# Designing a minibinder for NADPH:quinone reductase

The target is NADPH:quinone reductase from Actinomycetes.

Target sequence: MRAITVTRREDGNETRIGHLPDPSPAAGQIRIRMVGAAVNAADLRIIDDPGQGPLGLGLDVAGIVDLAAPDVGDLVVGTPVAALTFPFAAHAVAGTAAEYVIVPAADAAPVPEGIDLLDAATVPLNSLTADQLLAHLGPPRGRSLLVTGAAGGLGGYAVALAALAGWKVTGLARASDAAFLTRAGAAETITSLADAADFDAVLDAALLGAAAMRTVRHHGHYEGVVPGLEPQPERGITVMSGVVAPDGRRLRDLLALTANGTLEARRAGTTSLENAAPAFQSLRDGGQRGRWVLTP

Starting binder sequence: MKVRKLSYADKIQVFLFPSPELKELLKRALPDVSKNEWMRLLFRYDPEELIKVLRKMGVSEEDIKEIIAEITGEDKSDIEELMKELRS

Predicted starting complex, target first:
């Protein structure tokens, strides 16, 4: 199969499309014939710091189950599925940027009929991240939440999930994003932090750090989206962040919310595995709404 | 200094998929440190810096050595040598 890997080099790390043996699922695993693999900011971090050996690239996938281990009962061959996966957790040599993807069945969820598989490929990492980061805040109980980067890939899911849960959500984004944030359920869109103060919590999807934390009340909550980049705690504010864990059971719920329009999956475009470099460059450049999706 | 740095992928693997040995070690060595606090330490600090931070938190020299060995895969004697150098 064709697959993208990252190799450490003296003069910079290199992404390569190569040929690997077609993988077979072990106990508890399925094989997905990839239809789409969305690119993520985490992919860039892996490209920039891959470790010792060749590492498979890609964390998000949607496709069709084409093989399942005998002990897998609920994801039969032919089922459209999406998943967040880490290739090193499955001892796989390839990530989701490959023709075939091995995932634990527990990480995968069936895609409802109302969702295009290319759009479904954009959902797993960002929706699960938003869901898991919001869980750190505890029950909303009418509390106020500021989401920075609210119109971005992660921030948009955070606004929608927080509003659904009962948070009073303010989104920091551009004025042109106000319609999207209103559809997601934001009570307010703001375009600057100049008058933002005394929020019960902030989810800092824009990585504004100390500037975002200054908007939080004494003894409030700062939620970071990249571990290790959190600002120094102040004013008794609780500081947390997270690394997203795969969760097929919860992903099933998030895909159902996508199918009913509560979550909006946004796709910037598609490109082939052989022409992946422009998709990664677009992600480095920033400013794009929606996710690039790699196709076979 | 012979203790390797952890890559971004290594840190994800250590945090999301810890060995049973590491799980038990963290419970014993860091009983008042939440899983989220451990994650933030692991991602913010390279092993050399992490040794210094764990010392300031009052973790024993033996437990620090075992934690660094589990997350890096390095030889405990090399870690002991580094820890002695960092006392200055």

Every structure here is a computed model, and every effect on binding is a prediction rather than a measurement.

## Mutant 1

Problem: What does A9→L do in the binder's first helix?

Solution: It ranks worse than the starting design, which remains the incumbent. A9 only grazes target D49, L55 and F88, whereas leucine rests against L55 and F88. However, binder F17 loses contact with target F86, so the extra bulk may shift the helix.

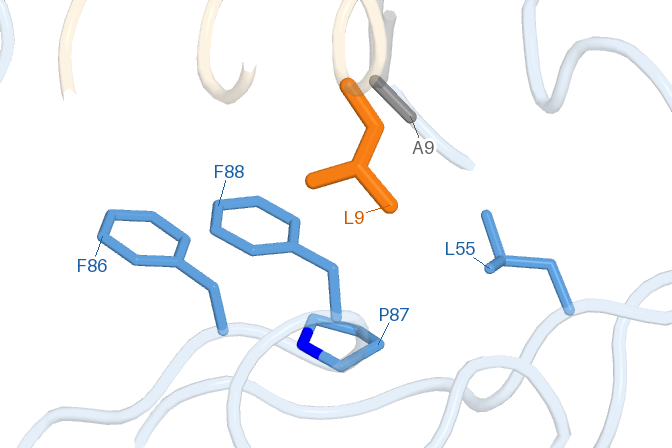
A9→L near target L55, F86 and F88, with the old side chain gray, the new one orange and target residues blue. Dashes in these pictures mark polar contacts in a single prediction; some don't hold up in repeat predictions, and the text doesn't count them.

## Mutant 2

Problem: How does R40→P fare in the binder's third helix?

Solution: The predicted loss is large. R40 lies against target E230 and hydrogen-bonds to the backbone of target V239. Proline loses that bond and scarcely reaches E230, while binder N36 loses its bond to the target S241 backbone. Proline cannot donate a hydrogen bond and tends to distort helices, which could explain both losses.

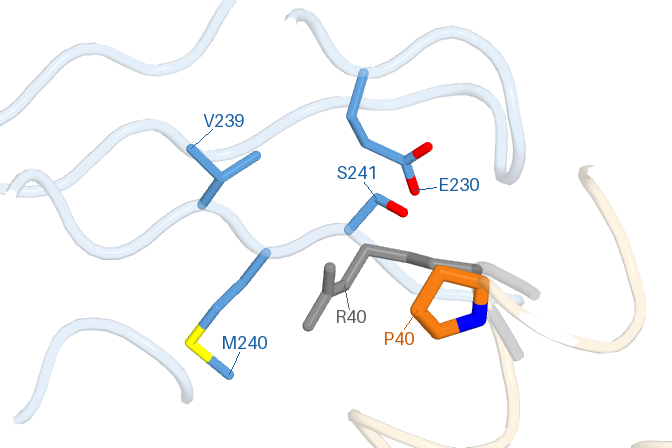
R40→P beside target E230, V239 and S241.

## Mutant 3

Problem: What follows from R4→H + Q13→L, in the binder's opening loop and first helix?

Solution: The pair ranks better and becomes the incumbent. Either residue at position 4 only brushes target Q52. L13 keeps glutamine's contact with target F88 and adds A89, a nonpolar patch that plausibly suits leucine. Elsewhere, binder R40 gains contact with target S241, and binder Y8 loses target I46. Position 13 is the likelier contributor, but neither mutation is tested alone.

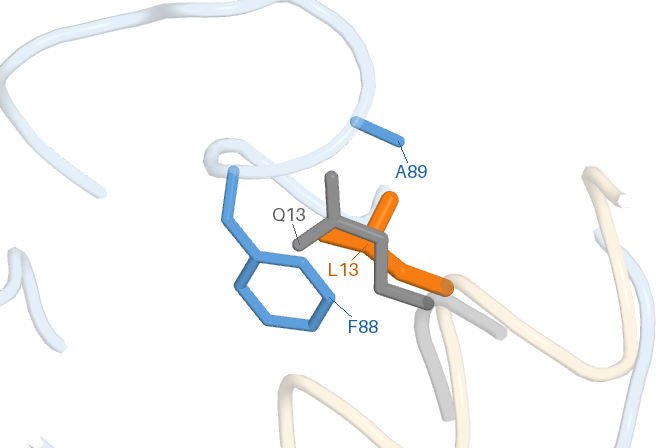
Q13→L beside target F88 and A89.

## Mutant 4

Problem: What happens with L13→V in the binder's first helix?

Solution: Predicted binding is essentially unchanged, and L13 stays. Valine reaches target F88 and A89 just as leucine does, suggesting that a shorter nonpolar side chain is enough here.

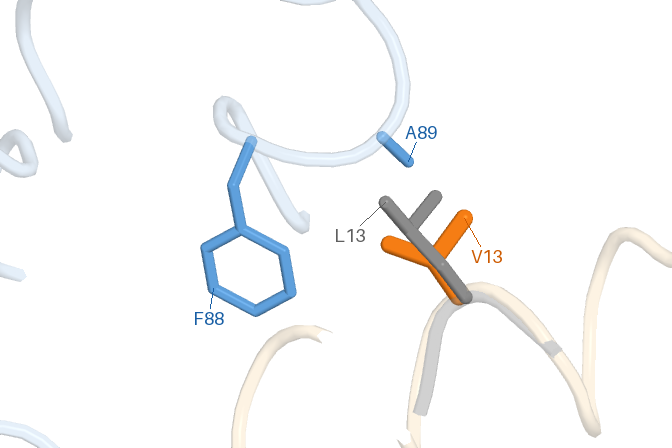
L13→V beside target F88 and A89.

## Mutant 5

Problem: How does M39→Q affect the binder's third helix?

Solution: The mutant ranks about level with the incumbent, which keeps M39. Methionine nestles against target P227, S241, G242 and V243. Glutamine retains the packing with P227 and G242 and forms hydrogen bonds to the S241 side chain and the S241 and V243 backbones. Binder R40 loses contact with target S241. The new bonds may only repay the cost of taking a polar group out of water.

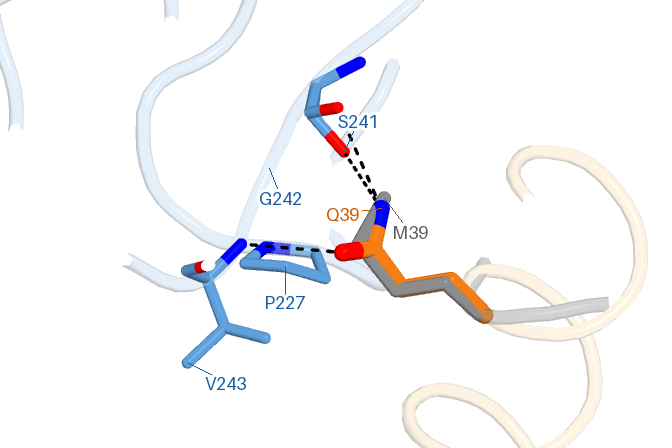
M39→Q among target P227, S241, G242 and V243.

## Mutant 6

Problem: What comes of M39→A + R44→K, both in the binder's third helix?

Solution: Predicted binding is sharply reduced. Of methionine's partners, alanine retains only target P227. R44 packs against target G228, hydrogen-bonds to the G228 and E230 backbones and forms a salt bridge with E230, whereas lysine merely skims G228 and Q232. Lysine keeps the charge but lacks arginine's broad hydrogen-bonding group. Both sites lose contacts, so the cost cannot be assigned to either alone.

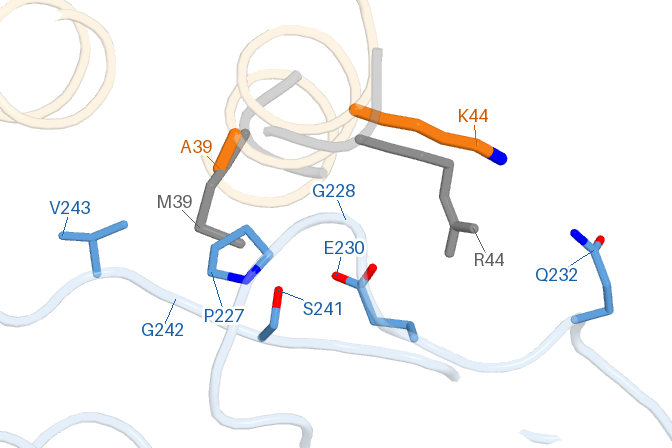
M39→A + R44→K near target P227, G228, E230 and V243.

## Mutant 7

Problem: What is the effect of L16→V in the binder's first helix?

Solution: It comes out far behind in the prediction. Leucine spans target F86, V243 and A245, but valine misses A245. Binder Y8 gains a hydrogen bond to target R45 and contact with I46, to no overall benefit. Position 16 seems to need leucine's reach, and valine's poorer fit to helices may add to the cost.

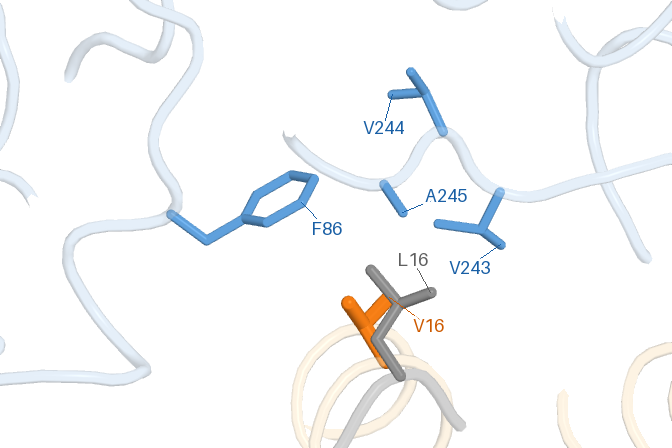
L16→V near target F86, V243 and A245.

## Mutant 8

Problem: How does the binder respond to F17→L + M39→F, in the loop after its first helix and in its third helix?

Solution: It ranks far worse. In the incumbent, F17 touches target A89, and M39 sits between target P227 and the S241 to V243 stretch. The mutant cannot be placed reliably on the target, so its contacts are unknown. A rigid ring at position 39 might fit poorly, but this pair cannot establish that.

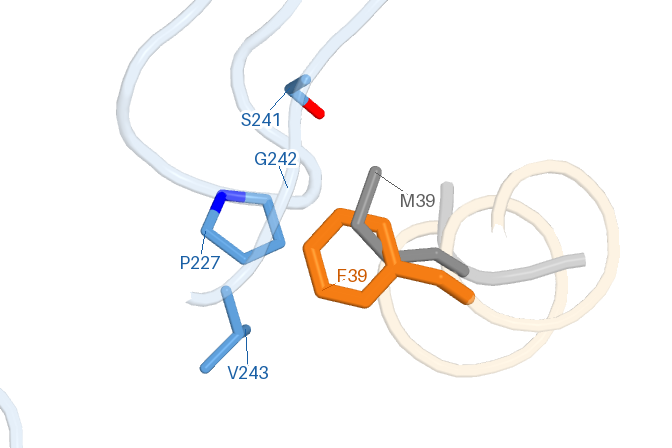
M39→F near target P227, S241, G242 and V243.

## Mutant 9

Problem: What does I12→Y do midway along the binder's first helix?

Solution: It is predicted to weaken binding greatly. Tyrosine keeps isoleucine's contacts with target F86 and F88 and adds V243, so the contacts alone do not explain the result. Its large ring and polar hydroxyl may be hard to accommodate on this nonpolar surface.

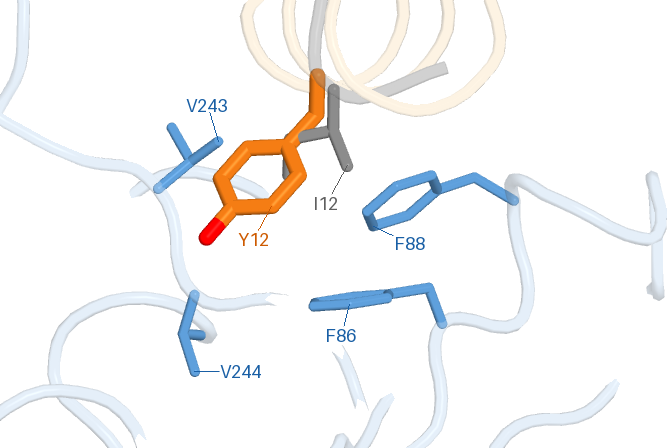
I12→Y among target F86, F88 and V243.

## Mutant 10

Problem: What does I12→V do at the same binder position?

Solution: The prediction hardly moves, and I12 stays. Valine keeps target F86 and F88 and adds V243, while binder Y8 regains target I46. Valine and tyrosine touch the same residues yet fare very differently, suggesting that a compact aliphatic shape is what matters.

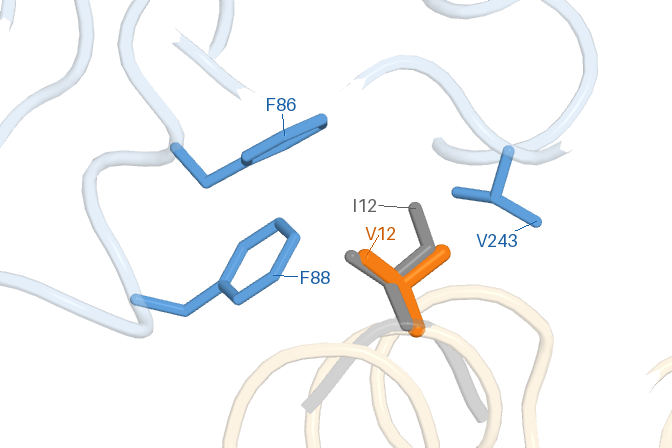
I12→V among target F86, F88 and V243.

## Mutant 11

Problem: How does R40→W fare in the binder's third helix?

Solution: The result is a large predicted loss. Tryptophan lies against target E230 and hydrogen-bonds to it, but gives up arginine's contact with S241 and its bond to the V239 backbone. Proline also lacks the V239 bond, so that link may be important.

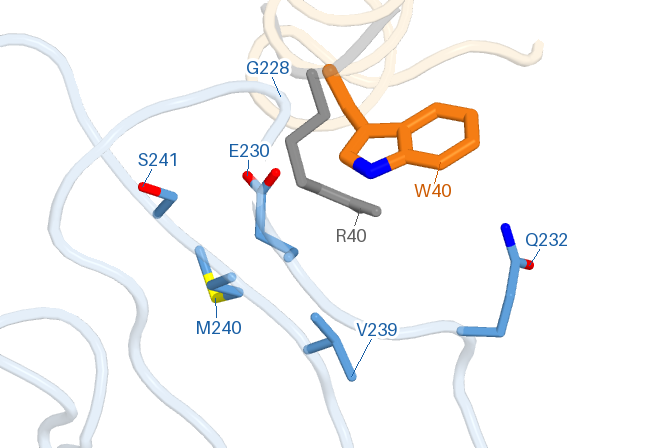
R40→W near target E230, V239 and S241.

## Mutant 12

Problem: What about R40→Q at that binder position?

Solution: It comes out ahead in the prediction and becomes the incumbent. Glutamine keeps the packing against target E230 and the bond to the V239 backbone, while dropping the S241 contact. A positive charge is apparently unnecessary here. No new contact explains the gain, though a shorter side chain may be less costly to hold in place.

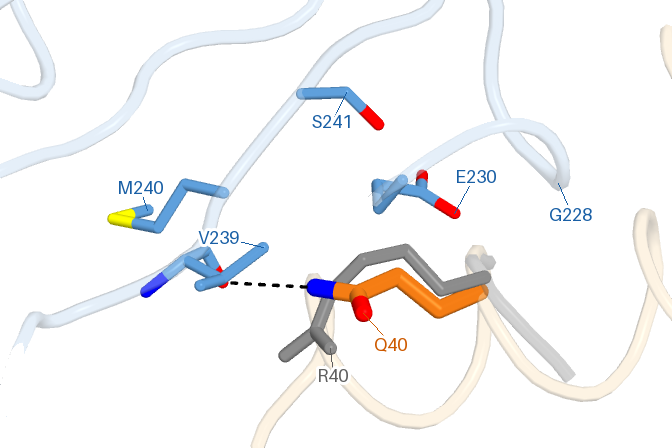
R40→Q near target E230, V239 and S241.

## Mutant 13

Problem: What follows from F17→V in the loop after the binder's first helix?

Solution: Predicted binding stays about the same, and F17 is retained. Phenylalanine touches only target A89, and valine makes no consistent contact. This position appears to contribute little.

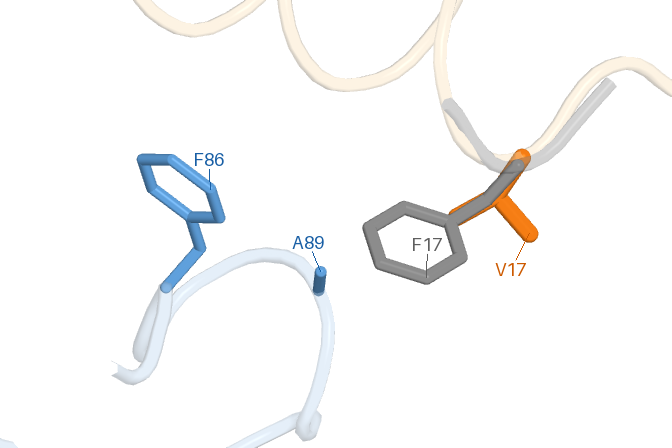
F17→V near target F86 and A89.

## Mutant 14

Problem: What happens with Q40→E + R44→V in the binder's third helix?

Solution: The pair ranks far worse. No dependable bound arrangement emerges, so any explanation rests on chemistry. Glutamate would put a negative charge beside target E230 and lacks glutamine's side-chain donor for the V239 backbone. Valine cannot reproduce arginine's salt bridge with E230. Either mutation, or both, could be responsible.

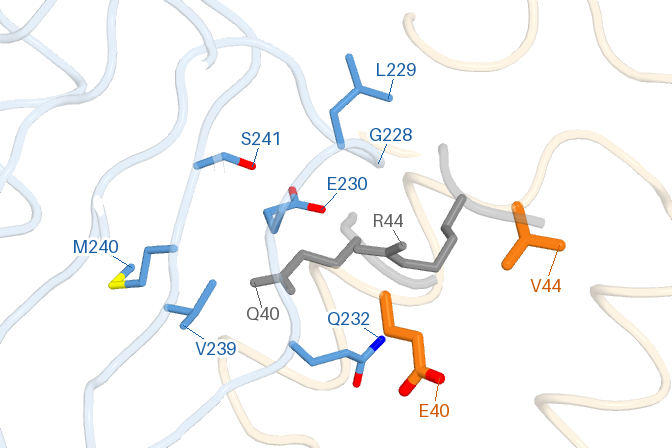
Q40→E + R44→V laid onto the incumbent's pose, near target G228, E230 and V239.

## Mutant 15

Problem: How does L13→V + L16→F fare in the binder's first helix?

Solution: Predicted binding is reduced. V13 keeps target A89 but loses F88. F16 retains leucine's contacts with target F86, V243 and A245, while binder M39 loses V243. Since L13→V alone is neutral in an earlier incumbent, crowding by the ring at position 16 is the likelier cause, though it is not tested separately.

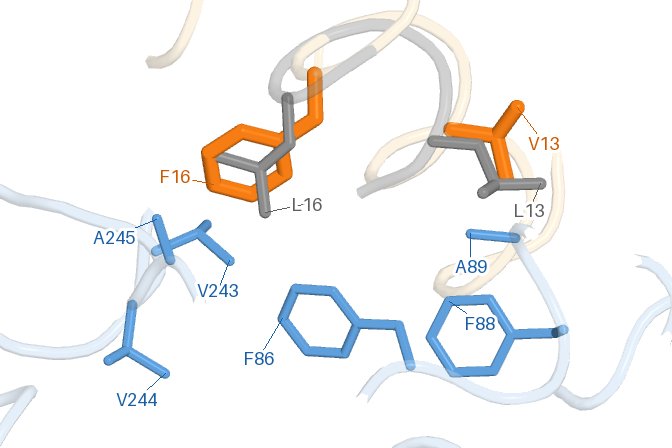
L13→V + L16→F near target F86, F88, A89, V243 and A245.

## Mutant 16

Problem: What comes of S7→T + M39→F, in the binder's opening loop and third helix?

Solution: The mutant falls far behind in the prediction. T7 touches target D49 as serine does, and F39 keeps methionine's partners. Nearby, however, binder N36 and Q40 lose their bonds to the target S241 and V239 backbones, and binder R44 loses its packing against target G228. The ring may push the helix out of position. That would fit mutant 8, although M39→F is never tested alone.

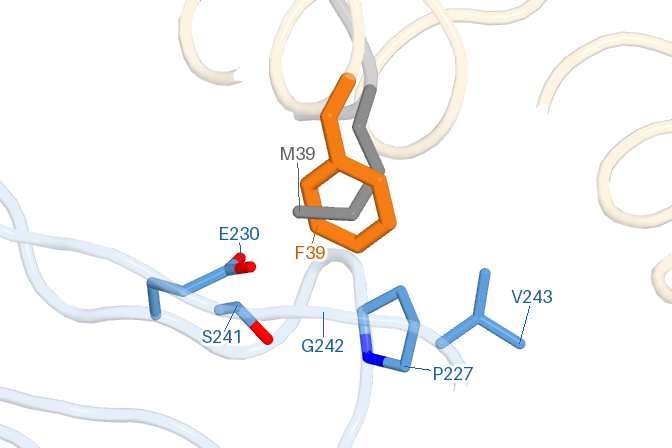
M39→F near target P227, E230, S241 and V243.

## The final design

The best design is mutant 12, carrying R4→H + Q13→L + R40→Q. It ranks far better than the start, and its interface is predicted with confidence.

Final binder sequence: MKVHKLSYADKILVFLFPSPELKELLKRALPDVSKNEWMQLLFRYDPEELIKVLRKMGVSEEDIKEIIAEITGEDKSDIEELMKELRS

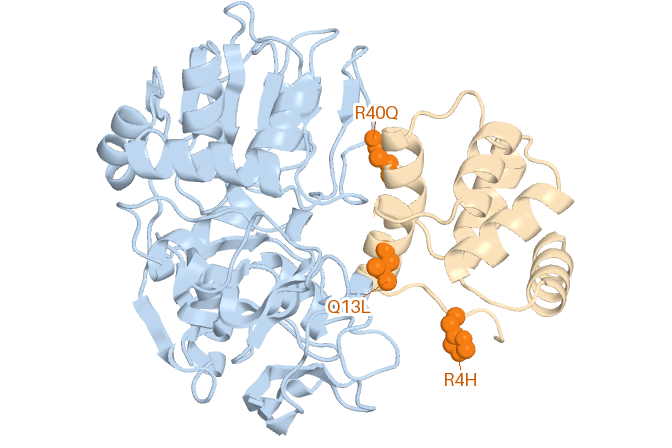
The final complex, with the target pale blue, the binder pale orange and side chains that differ from the start as orange spheres.

## What does this target want from a binder?

Along the binder's first helix, the predictions favor moderately sized nonpolar side chains facing target F86, F88, A89, V243 and A245. That means alanine rather than leucine at position 9, isoleucine or valine at 12, leucine or valine at 13, and leucine at 16. Binder F17 appears replaceable. Binder Y8, against target R45 and D49, and F15, against target V243, also form part of the interface but are untested.

Along the third helix, the predictions favor a flexible methionine or glutamine at position 39 and glutamine at 40, bonded to the target V239 backbone. Arginine at 44, paired with target E230, looks worth keeping, though its replacements come only in double mutants. Binder N36 and F43, also untested, hold target S241 and the P227 and V243 surface, respectively.

The predictions disfavor tyrosine at binder position 12, valine at 16, and proline or tryptophan at 40. Less certainly, they disfavor phenylalanine at 16 or 39, alanine at 39 and glutamate at 40. Extra contact from a bulkier side chain does not by itself improve predicted binding.